Side-chain chemistry of a nanobody against a Hymenobacter ABM domain-containing protein

This site asks a binder to cover greasy side chains without stranding the polar groups among them. The target, an ABM domain-containing protein from Hymenobacter, presents leucines, valines and aromatics from its helices and strands, mixed with glutamates and backbone groups that need partners if water is displaced. The structures and every effect on binding here are computed predictions, not measurements.

Target sequence: MPTSDKVAERHLLVTVQSQPAHRARVQEILLELVGLVRAEPGCIYYNIFQQAEAPDTFLIAAAWLDDEAIAAHPTPPQSRLVEQLLPLLTAPMQVLPIRRVSENPA

Starting nanobody: QVQLVESGGGLVQPGGSLRLSCAASGFTFSDYWMIWVRQAPGKGPEWIAYISPSGRIIRDDSTKGRFTISRDNAKNTLYLQMTSLKPEDTALYYCARLNVSILADDYRGPGTQVTVSS

Predicted structure:
């Protein structure tokens, strides 16, 4: 199993607010991003959730090994998806930095 | 080191114009989406516009027609042309770099103050 320095890891929760009429398309785009982001060399996890009582609200839970791993991922496929995504949202994304307090799985 | 340094702010009368600049260094500017954001005293941050590496623009409807985002990739510089300024445009204006994986800015500059007052 890969080992990372817990202090160096960068974990985030990101809230994505879809326009109601575009919820299905927003989900589609976020799911395409999953494959691209998980392929990044330093990505630990990248998971998409939908809020159960507010289905137009999506949550991304994600982490990278360190600042270098998260810093720049300027790929044309991801940029094209973001271009399609941003006009479908009702608000700028909100980011909550978090840190891992549990140990890694053995 | 990633650096973003804004300039061009100042005191201007209502109806006036300003051009803000953001000088970028420490990363490949031409690969990144960039953002202009403003924050007025006692208010939360308000995004103004996103611009893609190739110059495609996504902007907030409330600033449509008065503020124009642009970039010069050869000079590593982001611009905000502001016209028909109003007192409610008074804010700290800063540029930010978008991280397309987290869908949010991962680096922002210290900002330049714009004050619109007679």
């Amino acid at each position: 199993m890969p080992t990372s320095d817990k202090v160096a890891e960068r974990h985030l929760l990101v809230t994505v607010q879809s326009q109601p009429a575009h919820r299905a398309r927003v989900q589609e785009i976020l799911l395409e991003l999953v494959g691209l982001v998980r392929a990044e060399p330093g990505c630990i996890y990248y998971n998409i959730f939908q809020q159960a009582e507010a289905p137009d609200t999506f949550l991304i839970a994600a982490a990278w090994l360190d600042d270098e791993a998260i810093a720049a991922h300027p790929t044309p496929p991801q940029s094209r998806l973001v271009e399609q995504l941003l006009p479908l949202l009702t608000a700028p994304m909100q980011v909550l930095p978090i840190r891992r307090v549990s140990e890694n799985p053995a | 080191q990633v650096q973003l340094v804004e300039s061009g702010g100042g005191l201007v009368q209502p109806g006036g114009s300003l051009r803000l600049s953001c000088a970028a260094s420490g990363f490949t500017f031409s690969d990144y989406w960039m953002i202009w954001v403003r924050q007025a005293p006692g208010k939360g941050p308000e995004w103004i516009a996103y611009i893609s590496p190739s110059g495609r623009i996504i902007r907030d409807d409330s600033t449509k027609g008065r503020f124009t985002i642009s970039r010069d990739n050869a000079k590593n510089t982001l611009y905000l042309q502001m016209t028909s300024l109003k007192p409610e445009d008074t804010a700290l204006y800063y540029c930010a770099r978008l991280n397309v994986s987290i869908l949010a800015d991962d680096y922002r500059g210290p900002g330049t103050q714009v004050t619109v007052s007679s």

Numbering is sequential along each chain and follows no antibody scheme. In the starting model, the binder's CDR3 lies against hydrophobic target residues including L12, W64, L85 and M93. CDR1 meets the target's A72 to P74 loop and the following helix, and CDR2 sits on that helix around E83 and L86. Each candidate is made from, and compared with, the best design so far, which I call the incumbent. All edits are to the binder.

Under D31N, predicted binding is essentially unaffected. The CDR1 aspartate rests against target P74, while the asparagine only grazes it. Proline offers no charge to pair with, which may be why trading a carboxylate for an amide matters so little. The starting design remains the incumbent.

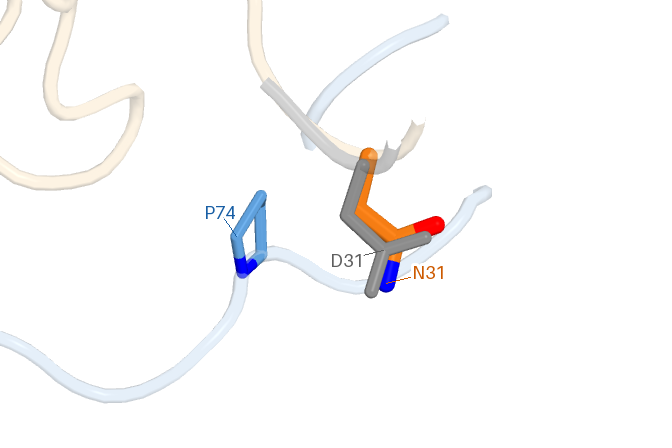
D31N beside target P74, with the old side chain in gray, the new one in orange and the target in blue. Only one of the repeated predictions is pictured each time, with dashes for its possible hydrogen bonds; the description keeps to bonds found in a majority of the models.

When I102G is introduced, modelled binding declines sharply. This CDR3 isoleucine nestles against target L12, W64 and I70, and with glycine the binder cannot be placed reliably. Removing the side chain probably empties a hydrophobic space and makes the loop floppier. I102 stays.

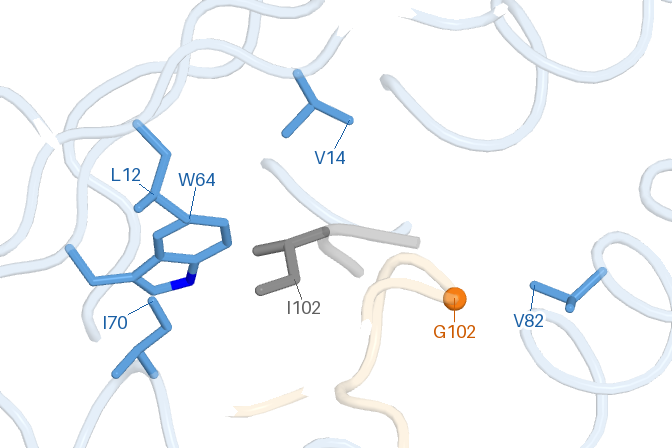
I102G laid onto the earlier design's pose, with target L12, V14, W64, I70 and V82.

With Y32R, expected binding stays about level, so the edit is not kept. The CDR1 tyrosine leans on target A72, whereas arginine just brushes A71. Binder I102 also loses target I70, and binder A104 loses V95, apparently at little net cost.

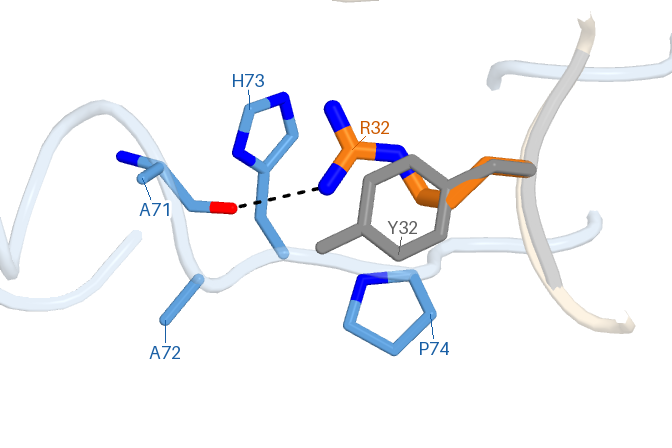
Y32R next to target A71, A72, H73 and P74.

For Y32Q, the computed call is neutral. Glutamine gives up the packing on target A72 and only skims H73 and T75, and binder I102 again parts from I70. The aromatic ring seems dispensable here, but replacing it gains nothing, and the incumbent stands.

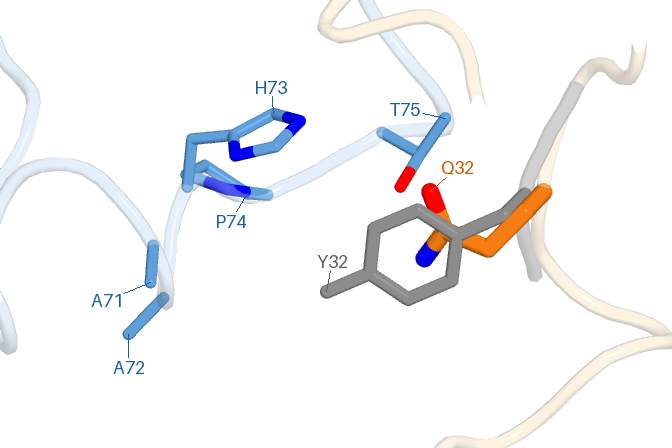
Y32Q alongside target residues A71 through T75.

Built into the incumbent, D31S/A104T tightens predicted binding. Serine keeps the contact with target P74, and threonine in CDR3 keeps the one with V95. Binder Y32 gains a hydrogen bond to the target's A72 backbone, while binder W33 and I102 lose V82 and I70, respectively. Threonine may offer V95 more surface, but neither edit is tried alone, so the credit belongs to the pair. Both are carried forward.

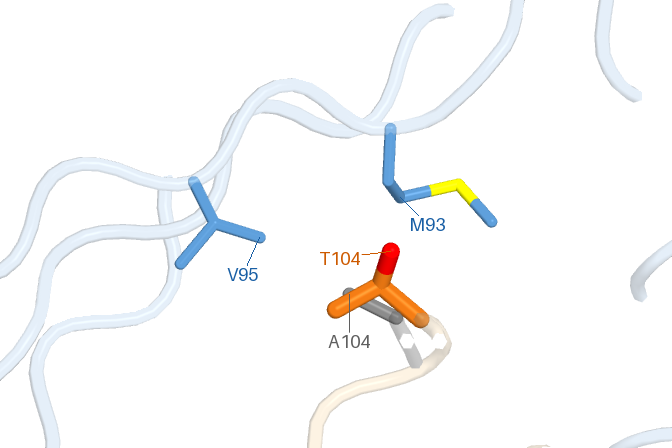
A104T with target M93 and V95.

Under L103N, modelled binding is far worse. The incumbent's CDR3 leucine sits among target V82, L85 and M93, and the asparagine version has no dependable pose. The two side chains are similarly branched, so polarity is the likely problem: an amide would shed water to face side chains that offer little hydrogen bonding. Leucine is retained.

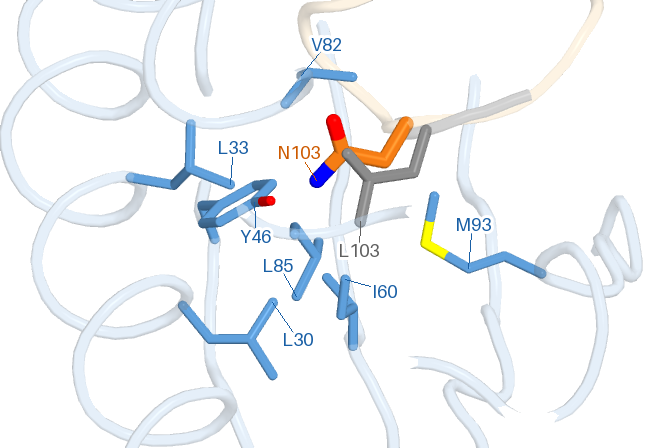
L103N among target residues including L33, V82, L85 and M93.

When S30D/N99R goes in, predicted binding declines steeply. Binder position 30 has no consistent target contact before or after. In CDR3, arginine keeps the asparagine's hydrogen bond to the target's I70 backbone and adds a salt bridge to E40, but leaves A72. Binder Y32 also loses its hold on A72, and target P74 now meets binder V100 instead of S31. The longer side chain may disturb the fit along this loop, though S30D could contribute. Despite the new salt bridge, the pair is dropped.

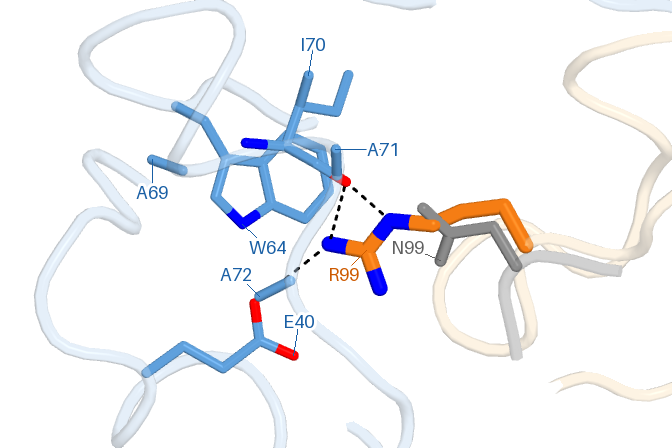
N99R with target E40, W64 and A69 through A72.

With R56V/L98I, expected binding goes down a long way. Valine in CDR2 still touches target E83 but cannot form arginine's salt bridge with it. Position 98 in CDR3 hardly reaches the target as either isomer. The lost charge pair is the natural suspect, although a beta-branched residue at 98 might also reshape the loop. Neither edit is kept.

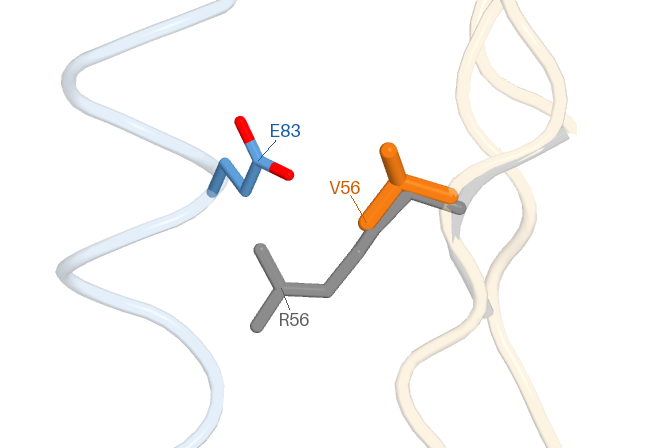
R56V opposite target E83.

For S101R/L103T, the computed call is strongly unfavorable. Arginine preserves serine's backbone hydrogen bond to target Y46, turns its hydrogen bond with E40 into a salt bridge, and reaches W64, Q78 and the backbone of A69 and I70. Meanwhile threonine at 103 holds L85 but loses V82 and M93, and CDR1 sheds contacts along the target loop. Given L103N, a smaller, more polar residue at 103 is a plausible cause, but crowding in a charged arginine could cost something too. The incumbent is unchanged.

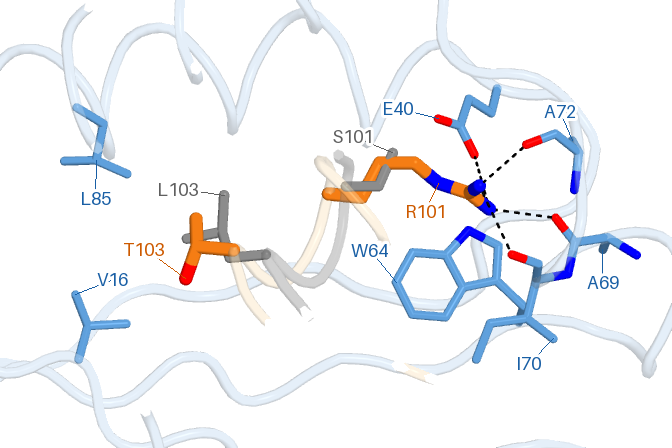
S101R/L103T with target residues including E40, W64, I70 and L85.

Placed in the incumbent, N99D greatly loosens modelled binding and is discarded. Asparagine hydrogen bonds to the target's I70 backbone and touches A72, while aspartate leaves the pose uncertain. An amide can donate a hydrogen bond to a backbone carbonyl and a carboxylate cannot, which may explain the loss. Repulsion from nearby target E40 could add to it.

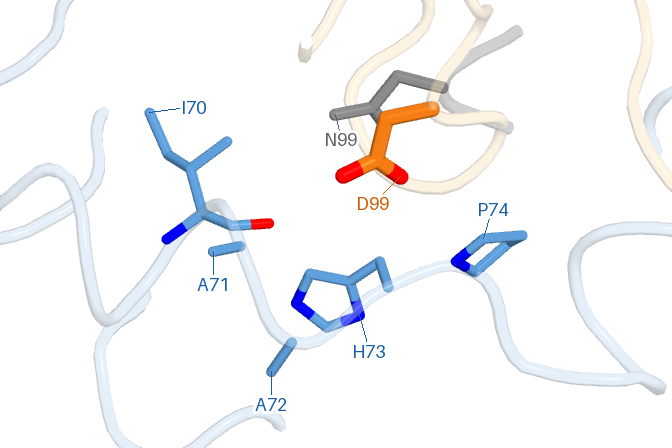
N99D beside target residues I70 through P74.

Under R97K, predicted binding is much worse. Both residues make only glancing contact with target A72, and binder S101 even gains a hydrogen bond to Q78, so the contacts do not explain the result. Arginine at the base of CDR3 may support the loop's shape, and it stays.

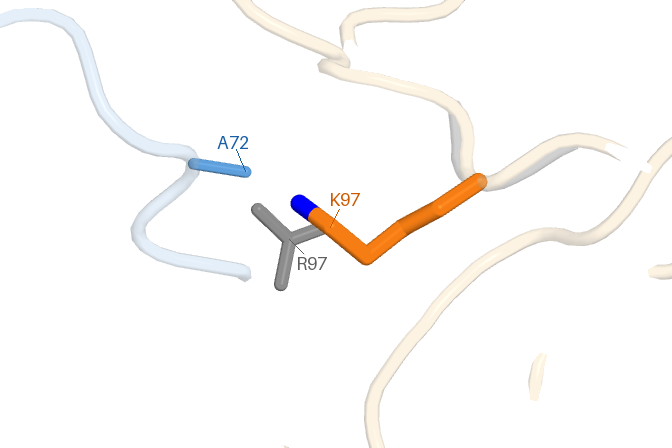
R97K near target A72.

When I58R is introduced, computed binding falls heavily. The CDR2 isoleucine lies across target E83, L86 and P87, but arginine finds no lasting contact, even with a glutamate nearby. Binder W33 picks up V82 and binder I57 picks up E83, while R56 stops packing against it. These shifts apparently cannot replace the nonpolar cover on L86 and P87, and I58 remains.

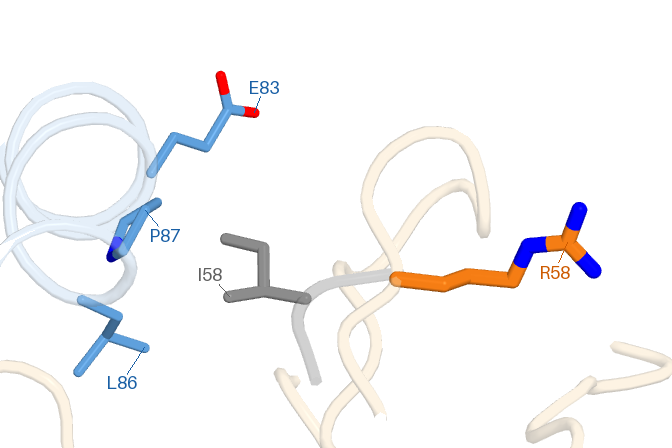
I58R with target E83, L86 and P87.

With Y32M, expected binding stays roughly put. Methionine lies along target A72, H73 and P74 as the incumbent's tyrosine does, without the hydrogen bond to A72, and binder R97 settles against A72. Together with the arginine and glutamine results, this suggests a tolerant position. The incumbent keeps tyrosine.

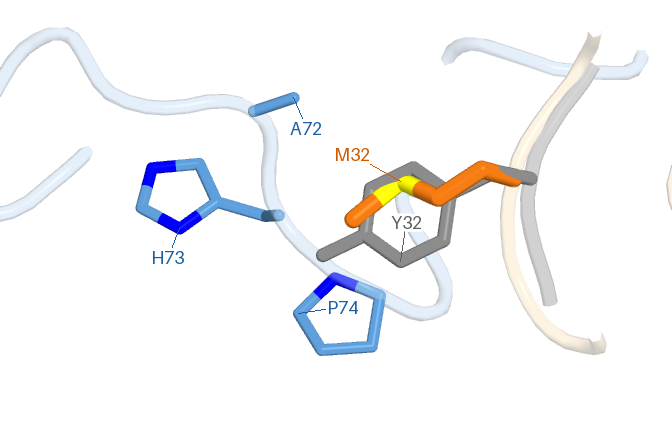
Y32M against target A72, H73 and P74.

For I58L, the predicted effect is unfavorable, though milder than with arginine. Leucine still covers target L86 and P87 but loses E83. Hydrophobicity alone seems insufficient, and isoleucine's branching close to the backbone probably fits this helix better. The edit is dropped.

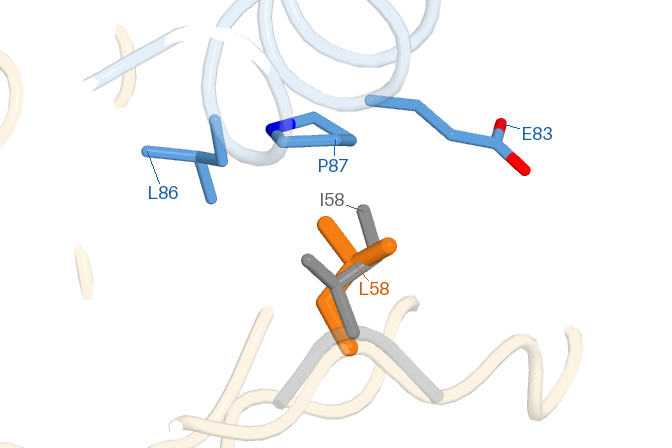
I58L beside target E83, L86 and P87.

Built into the incumbent, W33I tightens modelled binding. The CDR1 tryptophan hydrogen bonds to target S79 and rests on E83 and L86. Isoleucine gives up S79 and L86, keeps E83 and adds V82. In CDR3, I102 regains target I70 and S101 bonds to Q78, while in CDR2, R56 loses its packing on E83 but keeps the salt bridge. A more compact hydrophobe may let the neighboring loops seat better. This candidate becomes the incumbent.

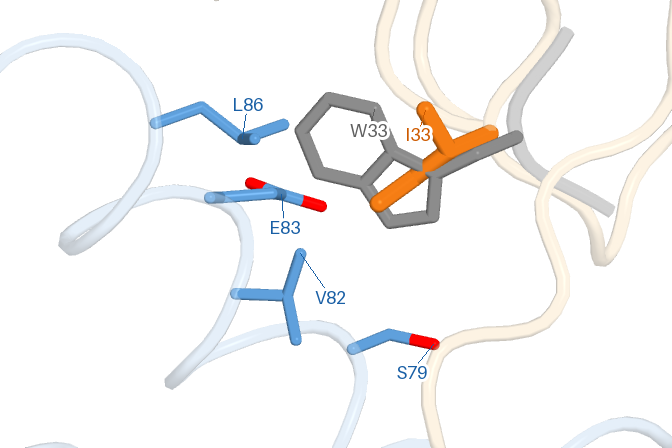
W33I with target S79, V82, E83 and L86.

Under S101F, predicted binding is better. Serine's hydrogen bonds to target E40 and Q78 disappear, but the backbone bond to Y46 survives. The ring keeps contact with V37 and W64 and spreads onto E40, I70 and A72. Binder V100 takes over target P74 from S31, and Y32 withdraws from A72 and H73. Filling this largely nonpolar space appears to be worth more than the hydroxyl's bonds, and the edit is carried forward.

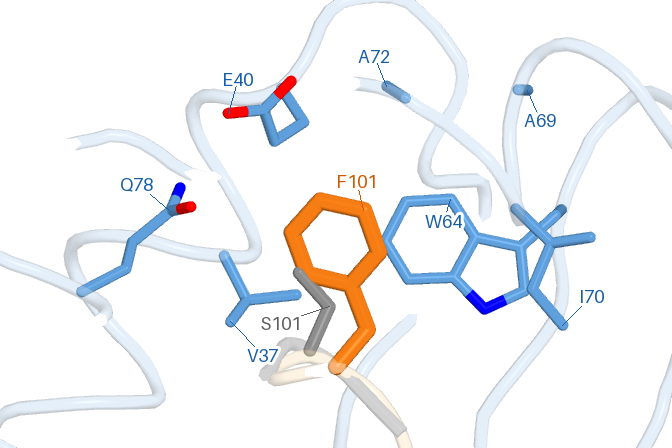
S101F among target residues including V37, E40, W64, I70 and A72.

When N99F is introduced, computed binding declines markedly. Phenylalanine touches target I70 but loses the hydrogen bond to its backbone. The rest of CDR3 shifts: F101 and I102 both leave I70, F101 replaces V100 at target Q78, and I102 moves onto V14 and V95. The ring probably both removes a polar anchor and displaces its neighbors. N99 is retained.

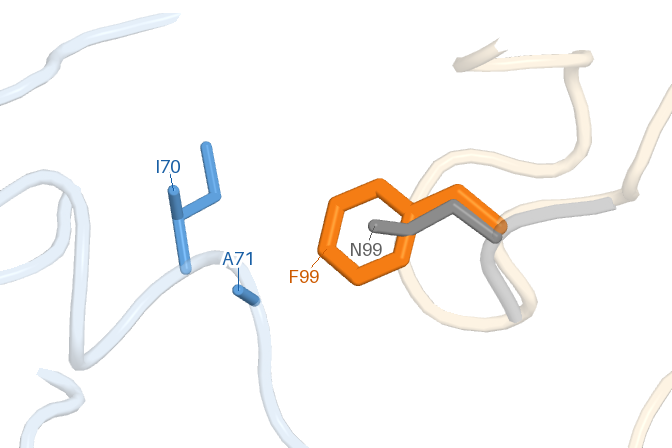
N99F next to target I70 and A71.

The best design overall is D31S/W33I/S101F/A104T. It has a confidently modelled interface and is predicted to bind far better than the start.

Final sequence: QVQLVESGGGLVQPGGSLRLSCAASGFTFSSYIMIWVRQAPGKGPEWIAYISPSGRIIRDDSTKGRFTISRDNAKNTLYLQMTSLKPEDTALYYCARLNVFILTDDYRGPGTQVTVSS

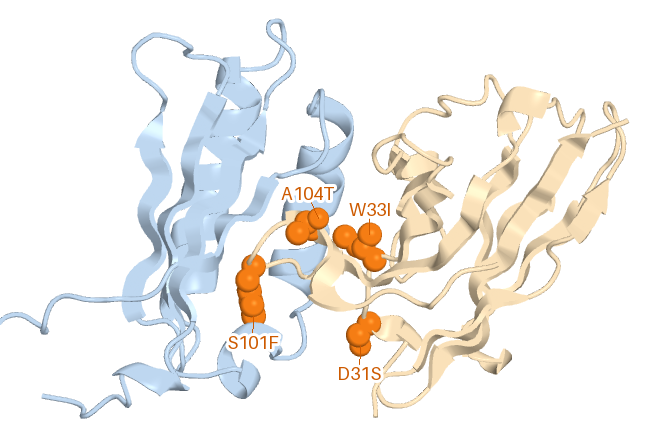
The whole final complex, with the target in pale blue, the binder in pale orange and the side chains that differ from the start as orange spheres.

Against this target, the predictions favor a hydrophobic CDR3 held by hydrogen bonds to the target's backbone. That means an aromatic at binder 101 against target V37, W64 and I70, isoleucine at 102 against L12 and I70, and leucine at 103 against V82, L85 and M93. Position 99 appears to need a small, neutral hydrogen bond donor, since every candidate replacing its asparagine fares far worse. Arginine is preferred to lysine at 97, although it scarcely meets the target.

Along the target helix from V82 to P87, the predictions favor isoleucine at binder 33 and 58, and probably arginine at 56 to pair with target E83. Binder positions 31 and 32 are forgiving, and S31 and T104 are supported only as a pair. The changes to avoid are stripping the side chain from 102, making 103 polar, adding bulk or charge at 99, and putting charge at 58. An added salt bridge or hydrogen bond does not by itself signal better predicted binding here, and both single edits that improve it trade side-chain hydrogen bonds for nonpolar fit.